Engineer: The target is a RelE family toxin from a Nocardia type II toxin-antitoxin system: MKYRFEWDPAARRELRAIALADARRILLAITALGEDPYAPELDVRKLTGADELYRLLVGRFRVIYRVDNGILVILVVAVGWRRDIYRGL

The starting nanobody is: EVQLVESGGGLVQTGDSLRLSCAASGSVDIGFYVAWFRQAPGKQRELVARVIGSGSPEYADFAKVRFTISRDTAKQTVYLQMSSLRPEDTAVYYCAVYQGARTYWGQGTQVTVSS

A model of the two together, with the target as the first chain:
């Protein structure tokens, strides 16, 4: 594992609120970031206008994270449903 | 409205020490990712020191021996202890807090080091 992970407290709370089976699937997908967060086979996109923020898709969930190459850390910032945009309608 | 306020800067002489403070208020939380940056006139803002989660502090090469970042979560204050100051340390010093997808910045405090 090339990168270590740090979890924003908000992201940790969000993961704990997700059903166990889904949380395990999310954690498995996140492990691949630790080898290479820029690997082309990952469902990853850099977020526009945001300093070093990236998005990883895992089924109906998304993971928002930062990459710090100076100390080889991936900072998980948020985990949430892709459907969050429908709740305000 | 202002969520981070730096203080403790001033005019000092080469070799002096200073302690900078960054007071956080309101919804800003210093418990996860805090940093100090500096910007000299006409130069890009550069990292001085940071702490992420449970990790050890990281310092820029110019700061590794002379500067110490710390935080007091009870007081919601981030510190930068600076020693053996040099004229090239002259800059506006900013604290930053990364919380979720947001970055909070202070207004900055001027440090001027005379020879």
């Amino acid at each position: 594992m090339k990168y270590r992970f740090e979890w924003d407290p908000a992201a940790r709370r969000e993961l704990r609120a997700i059903a166990l089976a889904d949380a395990r699937r999310i954690l498995l997908a996140i492990t691949a970031l630790g080898e290479d967060p820029y690997a082309p086979e990952l469902d990853v996109r850099k977020l526009t206008g945001a300093d070093e923020l990236y998005r990883l898709l895992v089924g109906r969930f998304r993971v928002i994270y930062r990459v710090d190459n100076g100390i080889l850390v991936i900072l998980v910032v948020a985990v949430g449903w892709r459907r969050d945009i429908y709740r305000g309608l | 409205e202002v969520q981070l306020v730096e203080s403790g800067g001033g005019l000092v002489q080469t070799g002096d020490s200073l302690r900078l403070s960054c007071a956080a208020s309101g919804s800003v939380d210093i418990g996860f990712y805090v940093a100090w940056f500096r910007q000299a006139p006409g130069k890009q803002r550069e990292l001085v020191a940071r702490v992420i989660g449970s990790g050890s502090p990281e310092y820029a090469d110019f700061a590794k021996v002379r500067f110490t970042i710390s935080r007091d979560t009870a007081k919601q204050t981030v510190y930068l202890q600076m020693s053996s100051l040099r004229p090239e340390d002259t800059a506006v010093y900013y604290c930053a807090v990364y919380q979720g997808a947001r970055t909070y910045w202070g207004q900055g405090t001027q440090v001027t080091v005379s020879s």

How does it sit?

Analyst: Numbering each chain sequentially, Phe32 and Tyr33 in CDR1 meet the target's strand residue Leu75. In CDR2, Arg50 forms a salt bridge with target Asp68, and Ile52 lies against target Glu6. CDR3 reaches the target's Arg66 and Asp8. Every structure and outcome here comes from prediction, with nothing measured.

Engineer: What about F32I+A101I? Phe32 touches target Trp7, Asp8, Pro9 and Leu75; Ala101 grazes target Leu53, Arg66 and Val77.

Analyst: Computed binding goes up, making this the reference. Ile32 keeps Pro9 and Leu75, while Ile101 reaches target Leu53, Gly88 and Leu89 and hydrogen-bonds to Arg66 through its backbone. Better nonpolar packing may explain it, though neither substitution is isolated.

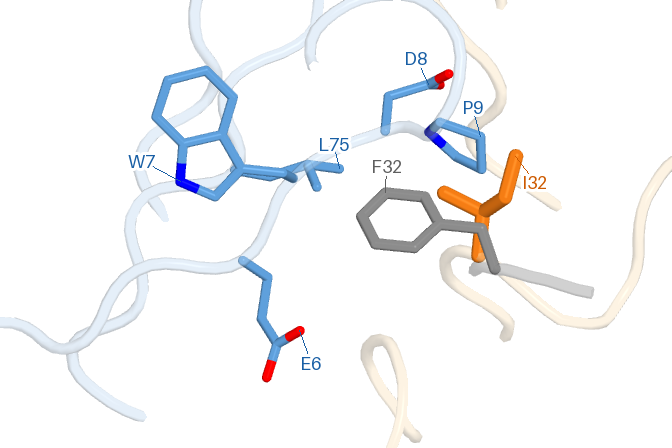
F32I near target Trp7, Pro9 and Leu75, with the old side chain gray, the new one orange and target residues blue. Dashes in these pictures mark polar contacts in a single prediction; some don't hold up in repeat predictions, and the text doesn't count them.

Engineer: And Y98W, where the CDR3 tyrosine rests against target Arg66?

Analyst: The calculation disfavors it and finds no reliable placement. Tryptophan may be too bulky here.

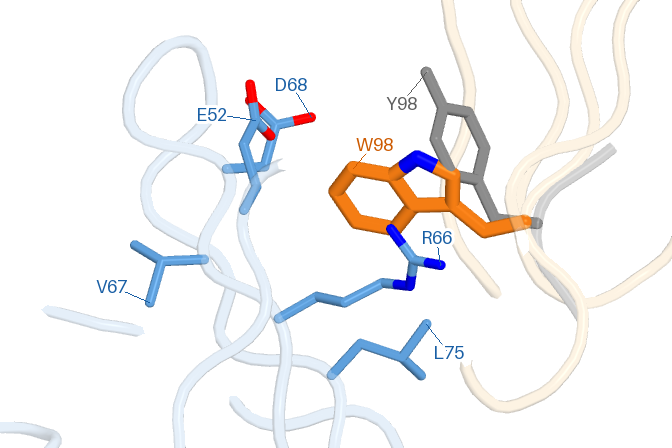
Y98W near target Arg66, Asp68 and Leu75.

Engineer: Y98R, at that same Arg66 contact?

Analyst: Computed binding drops sharply, and the pose is uncertain. Placing a positive charge beside the target's arginine probably costs more than changing rings.

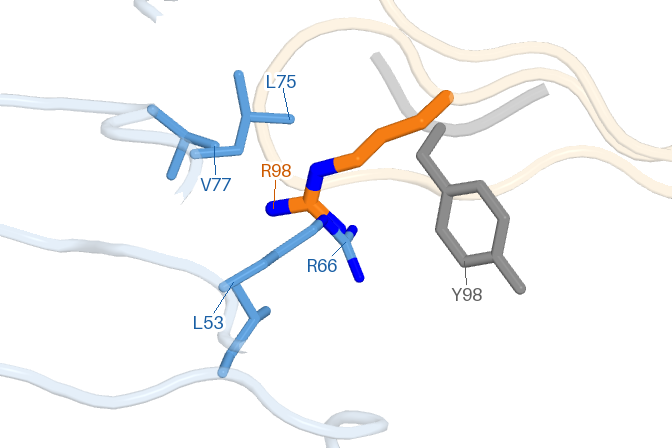
Y98R laid onto the reference pose, near target Arg66 and Leu75.

Engineer: What of S54Y+Y98Q? Ser54 skims target Glu6, and Tyr98 meets target Arg66.

Analyst: It is strongly disfavored by the calculation. With no dependable pose, this design alone cannot divide the blame.

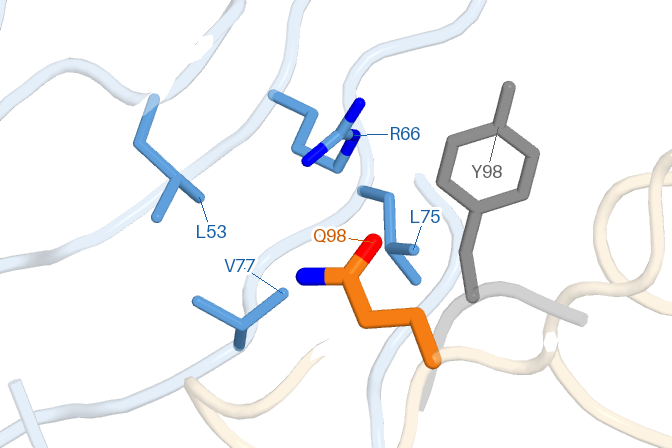
Y98Q near target Leu53, Arg66 and Leu75.

Engineer: I32V+I52V? Ile32 touches target Pro9 and Leu75; Ile52 touches target Glu6, Asp68, Ile71 and Val73.

Analyst: Computed binding holds about level, so the reference stays. Val32 keeps both partners. Val52 loses Asp68 and Val73 but gains a backbone hydrogen bond to target Arg4, which may compensate.

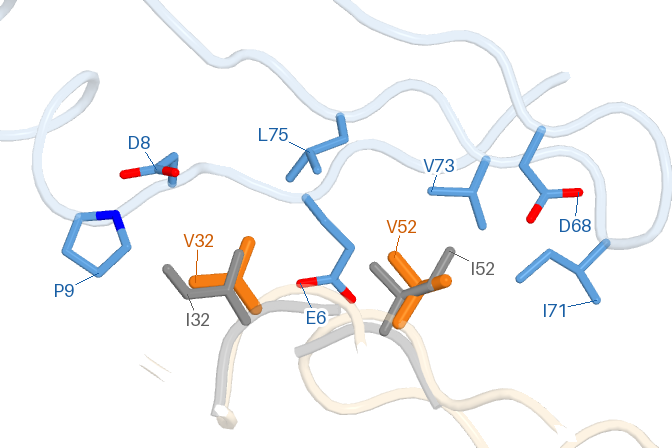
I32V and I52V near target Glu6, Pro9, Ile71 and Leu75.

Engineer: Y33H+I101Y? Tyr33 hydrogen-bonds to target Asp68 and touches Leu75, while Ile101 meets the target's Leu53, Gly88, Leu89 and Arg66.

Analyst: Computed binding falls steeply, with no trustworthy pose. Either the smaller, more polar ring at 33 or the extra bulk at 101 could be responsible.

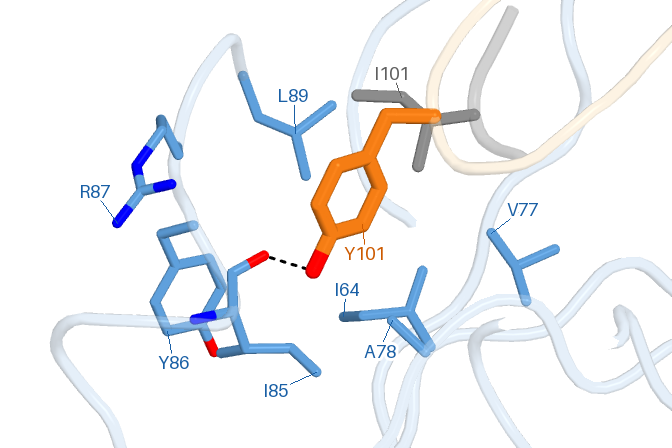
I101Y near target Ile64, Val77 and Leu89.

Engineer: How does Y98Q do alone, replacing the ring against target Arg66?

Analyst: Computed binding goes down, again without a settled pose. Tyrosine's flat face likely suits the arginine better than a flexible amide does. The drop is smaller than with S54Y included, suggesting that substitution carries its own cost.

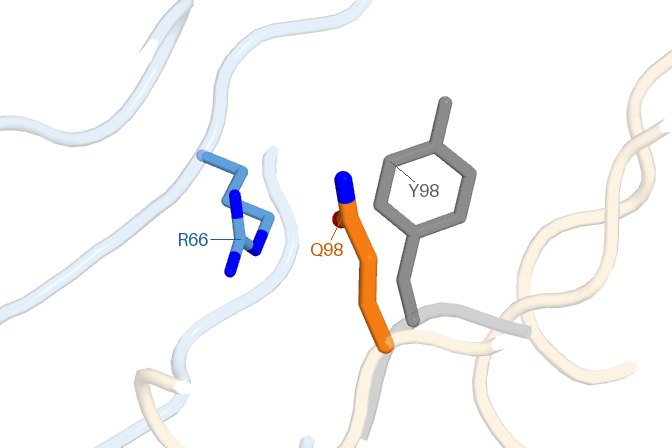
Y98Q beside target Arg66.

Engineer: I32M, where isoleucine meets target Pro9 and Leu75?

Analyst: The calculation disfavors it and cannot place it with confidence. Methionine is nonpolar too, so a compact, branched shape may matter.

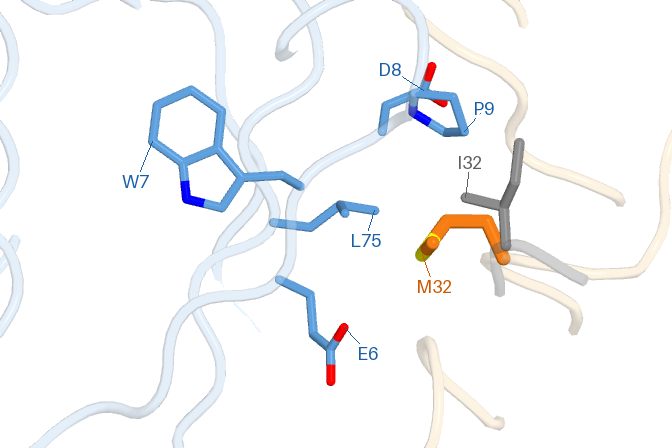
I32M near target Asp8, Pro9 and Leu75.

Engineer: E58P? That CDR2 glutamate leans on the target's loop residue Ile71.

Analyst: Computed binding rises, and this becomes the reference. Pro58 touches the same Ile71, so the contacts don't explain the gain. Proline may stiffen the backbone or suit a nonpolar neighbor better than a charge does.

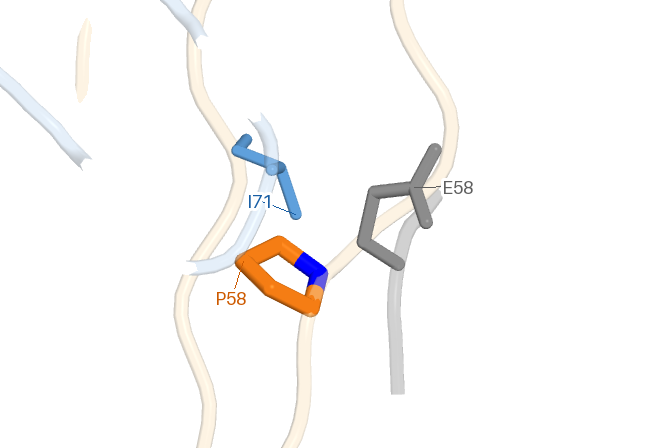
E58P beside target Ile71.

Engineer: V34A+R102K? Val34 has no lasting target contact, and Arg102 only brushes target Arg66.

Analyst: Computed binding goes down a long way. Contacts at both positions are unchanged, and Ile101 even picks up target Leu53, so the cause is unclear. Shrinking Val34 might weaken the nanobody's core.

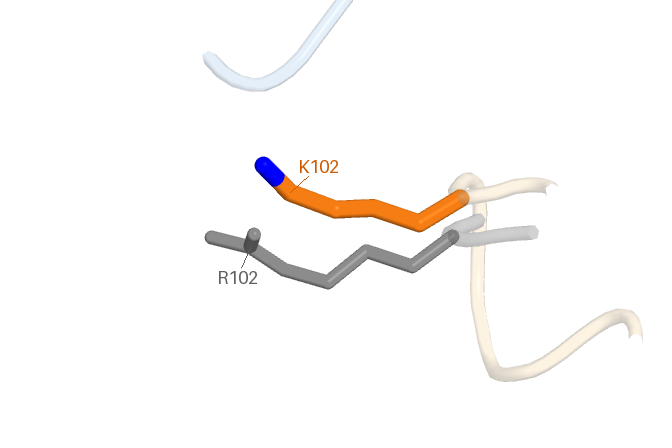
R102K, with no target residue close enough to draw.

Engineer: Y33R, with Tyr33 now lying against target Arg66 and Leu75?

Analyst: The calculation heavily disfavors it, leaving the pose unresolved. It probably sacrifices ring packing while bringing like charges together.

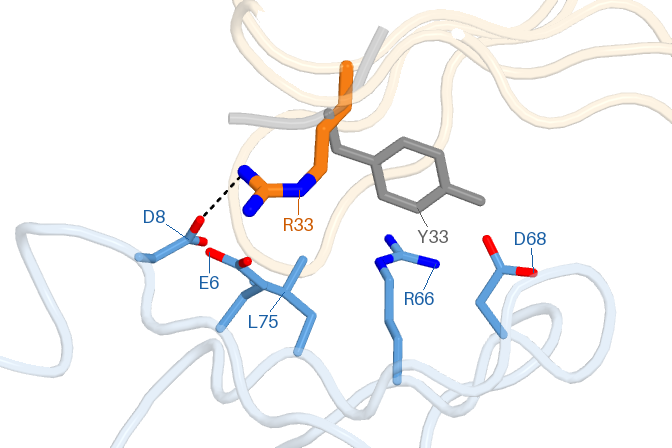
Y33R near target Arg66, Asp68 and Leu75.

Engineer: I32T+P58N? Ile32 contacts target Asp8, Pro9 and Leu75 in this reference, and Pro58 contacts target Ile71.

Analyst: There is a large fall in computed binding. Thr32 retains only Leu75, while Asn58 still meets Ile71. Both put polar groups against nonpolar surface, so either could contribute.

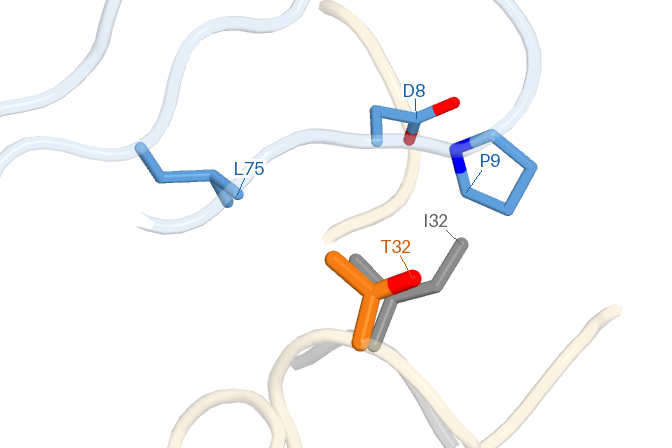
I32T near target Asp8, Pro9 and Leu75.

Engineer: G55Y, at a CDR2 glycine just within reach of target Arg4 and Glu6?

Analyst: Computed binding declines. Yet Tyr55 lies against target Arg4, Glu6 and Val73, and binder Ser54 gains a hydrogen bond to Glu6. Added contacts don't account for that; perhaps the loop needs glycine's backbone freedom.

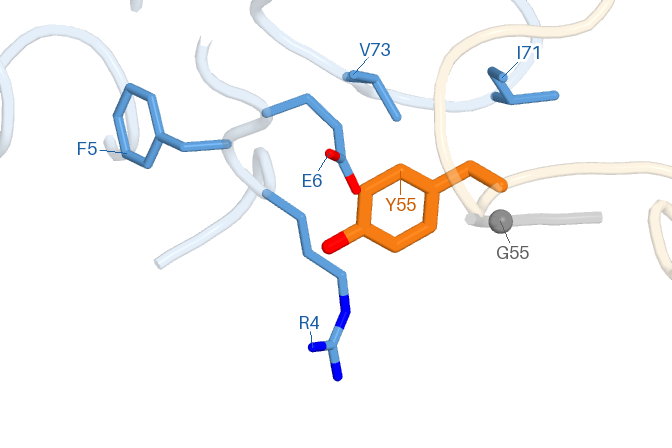
G55Y near target Arg4, Glu6 and Val73.

Engineer: G100R? This CDR3 glycine makes a backbone hydrogen bond to target Asp8.

Analyst: The calculation favors it, and it is carried forward as the reference. Arg100 forms a salt bridge with the target's helix residue Glu14 and lies along Asp8, Ala10 and Leu89. It also hydrogen-bonds to the backbone of target Val77 and, through its own backbone, to Arg66. Its length and charge seem well matched to this acidic patch.

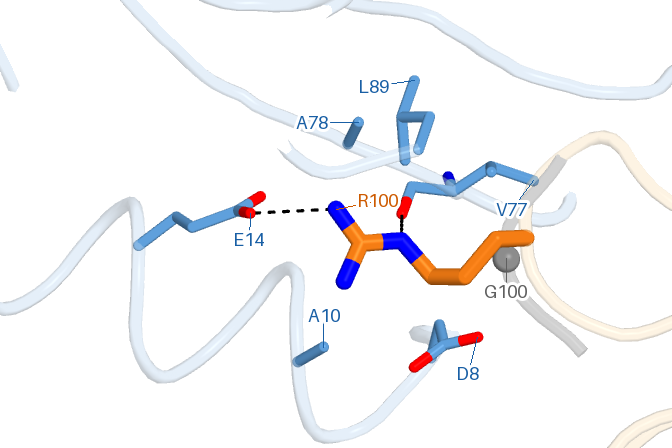
G100R among target Asp8, Ala10, Glu14, Val77 and Leu89.

Engineer: I32Y, at the contact with target Pro9 and Leu75?

Analyst: Computed binding goes down markedly. Tyr32 keeps those partners and adds target Trp7 and Asp8, hydrogen-bonding to their backbones. However, binder Tyr33 trades target Arg66 for a hydrogen bond to Asp68, and Ile52 loses target Asp68 and Leu75. The ring may be shifting its neighbors out of place.

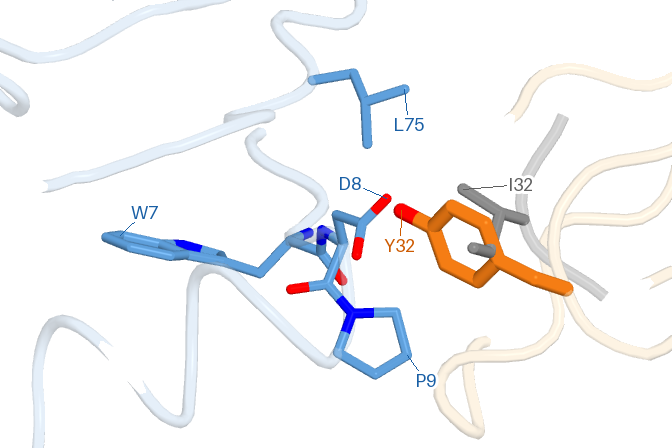
I32Y near target Trp7, Asp8, Pro9 and Leu75.

Engineer: Y98R+R100G? Tyr98 rests on target Arg66, and Arg100 holds the network around target Glu14.

Analyst: This design is disfavored by the calculation. Arg98 sits close to the like-charged Arg66, and Gly100 offers only backbone hydrogen bonds to target Asp8 and Arg66. Repulsion and the lost salt bridge probably both count.

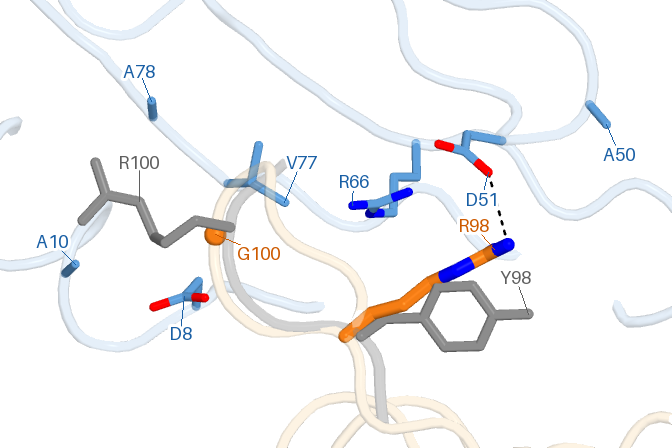
Y98R and R100G near target Asp8, Ala10 and Arg66.

Engineer: R100Q, replacing the arginine that bridges to target Glu14?

Analyst: Computed binding drops substantially. Gln100 touches target Ala10 and makes a backbone hydrogen bond to Asp8, but loses Glu14, Arg66, Val77 and Leu89. A shorter, neutral side chain apparently cannot stand in.

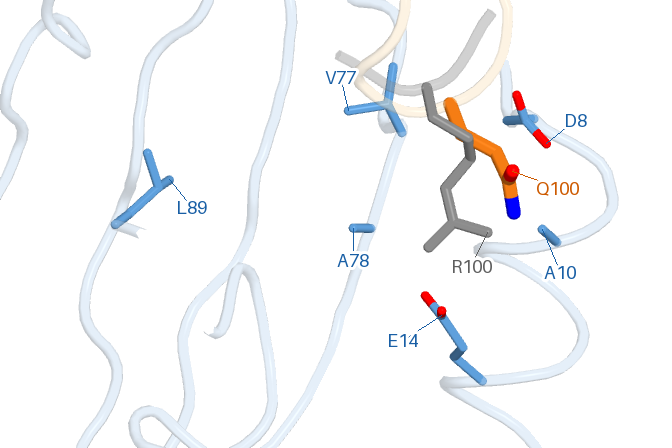
R100Q near target Asp8, Ala10 and Glu14.

Engineer: I32Y+P58N, where Ile32 meets target Pro9 and Leu75, and Pro58 meets target Ile71?

Analyst: The calculation strongly disfavors it. Tyr32 again bonds to the backbone of target Trp7 and Asp8, and Asn58 keeps Ile71, but binder Tyr33 loses target Arg66 and Ile52 loses target Asp68 and Ile71. I32Y alone is already very costly, so asparagine's share is unclear.

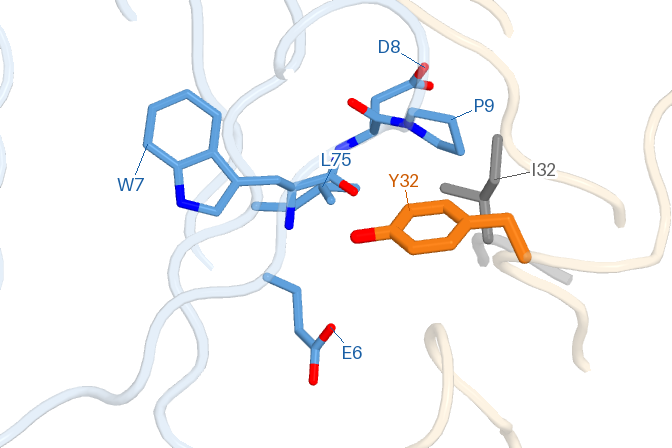
I32Y near target Glu6, Trp7, Asp8, Pro9 and Leu75.

Engineer: Which design is best overall?

Analyst: The one carrying F32I+E58P+G100R+A101I: EVQLVESGGGLVQTGDSLRLSCAASGSVDIGIYVAWFRQAPGKQRELVARVIGSGSPPYADFAKVRFTISRDTAKQTVYLQMSSLRPEDTAVYYCAVYQRIRTYWGQGTQVTVSS

Its computed binding is far above the start, with moderate confidence in the predicted interface.

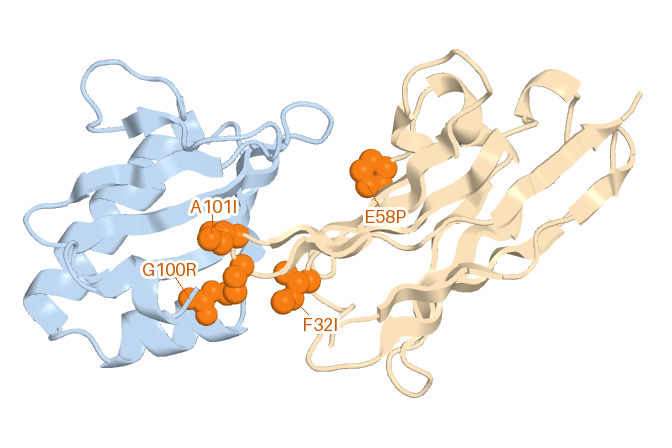
The final complex, with the target pale blue, the binder pale orange and the side chains that differ from the start as orange spheres.

Engineer: So what does this target want from a binder?

Analyst: The predictions favor a compact, branched, nonpolar residue at 32 against target Pro9 and Leu75, with tyrosines at 33 and 98 against target Arg66. Position 100 wants arginine, reaching target Glu14. Proline at 58 suits target Ile71, and isoleucine at 101 appears to suit target Leu53 and Leu89, though it is never introduced alone. Binder Arg50 keeps its salt bridge to Asp68, and Ile52 covers the target surface around Ile71 and Val73.

The predictions argue against positive charge at 33 or 98, tryptophan or glutamine at 98, tyrosine or methionine at 32, and tyrosine at 55. They favor side chains that match the local shape and charge while leaving neighboring contacts intact, since extra contacts alone can accompany weaker computed binding.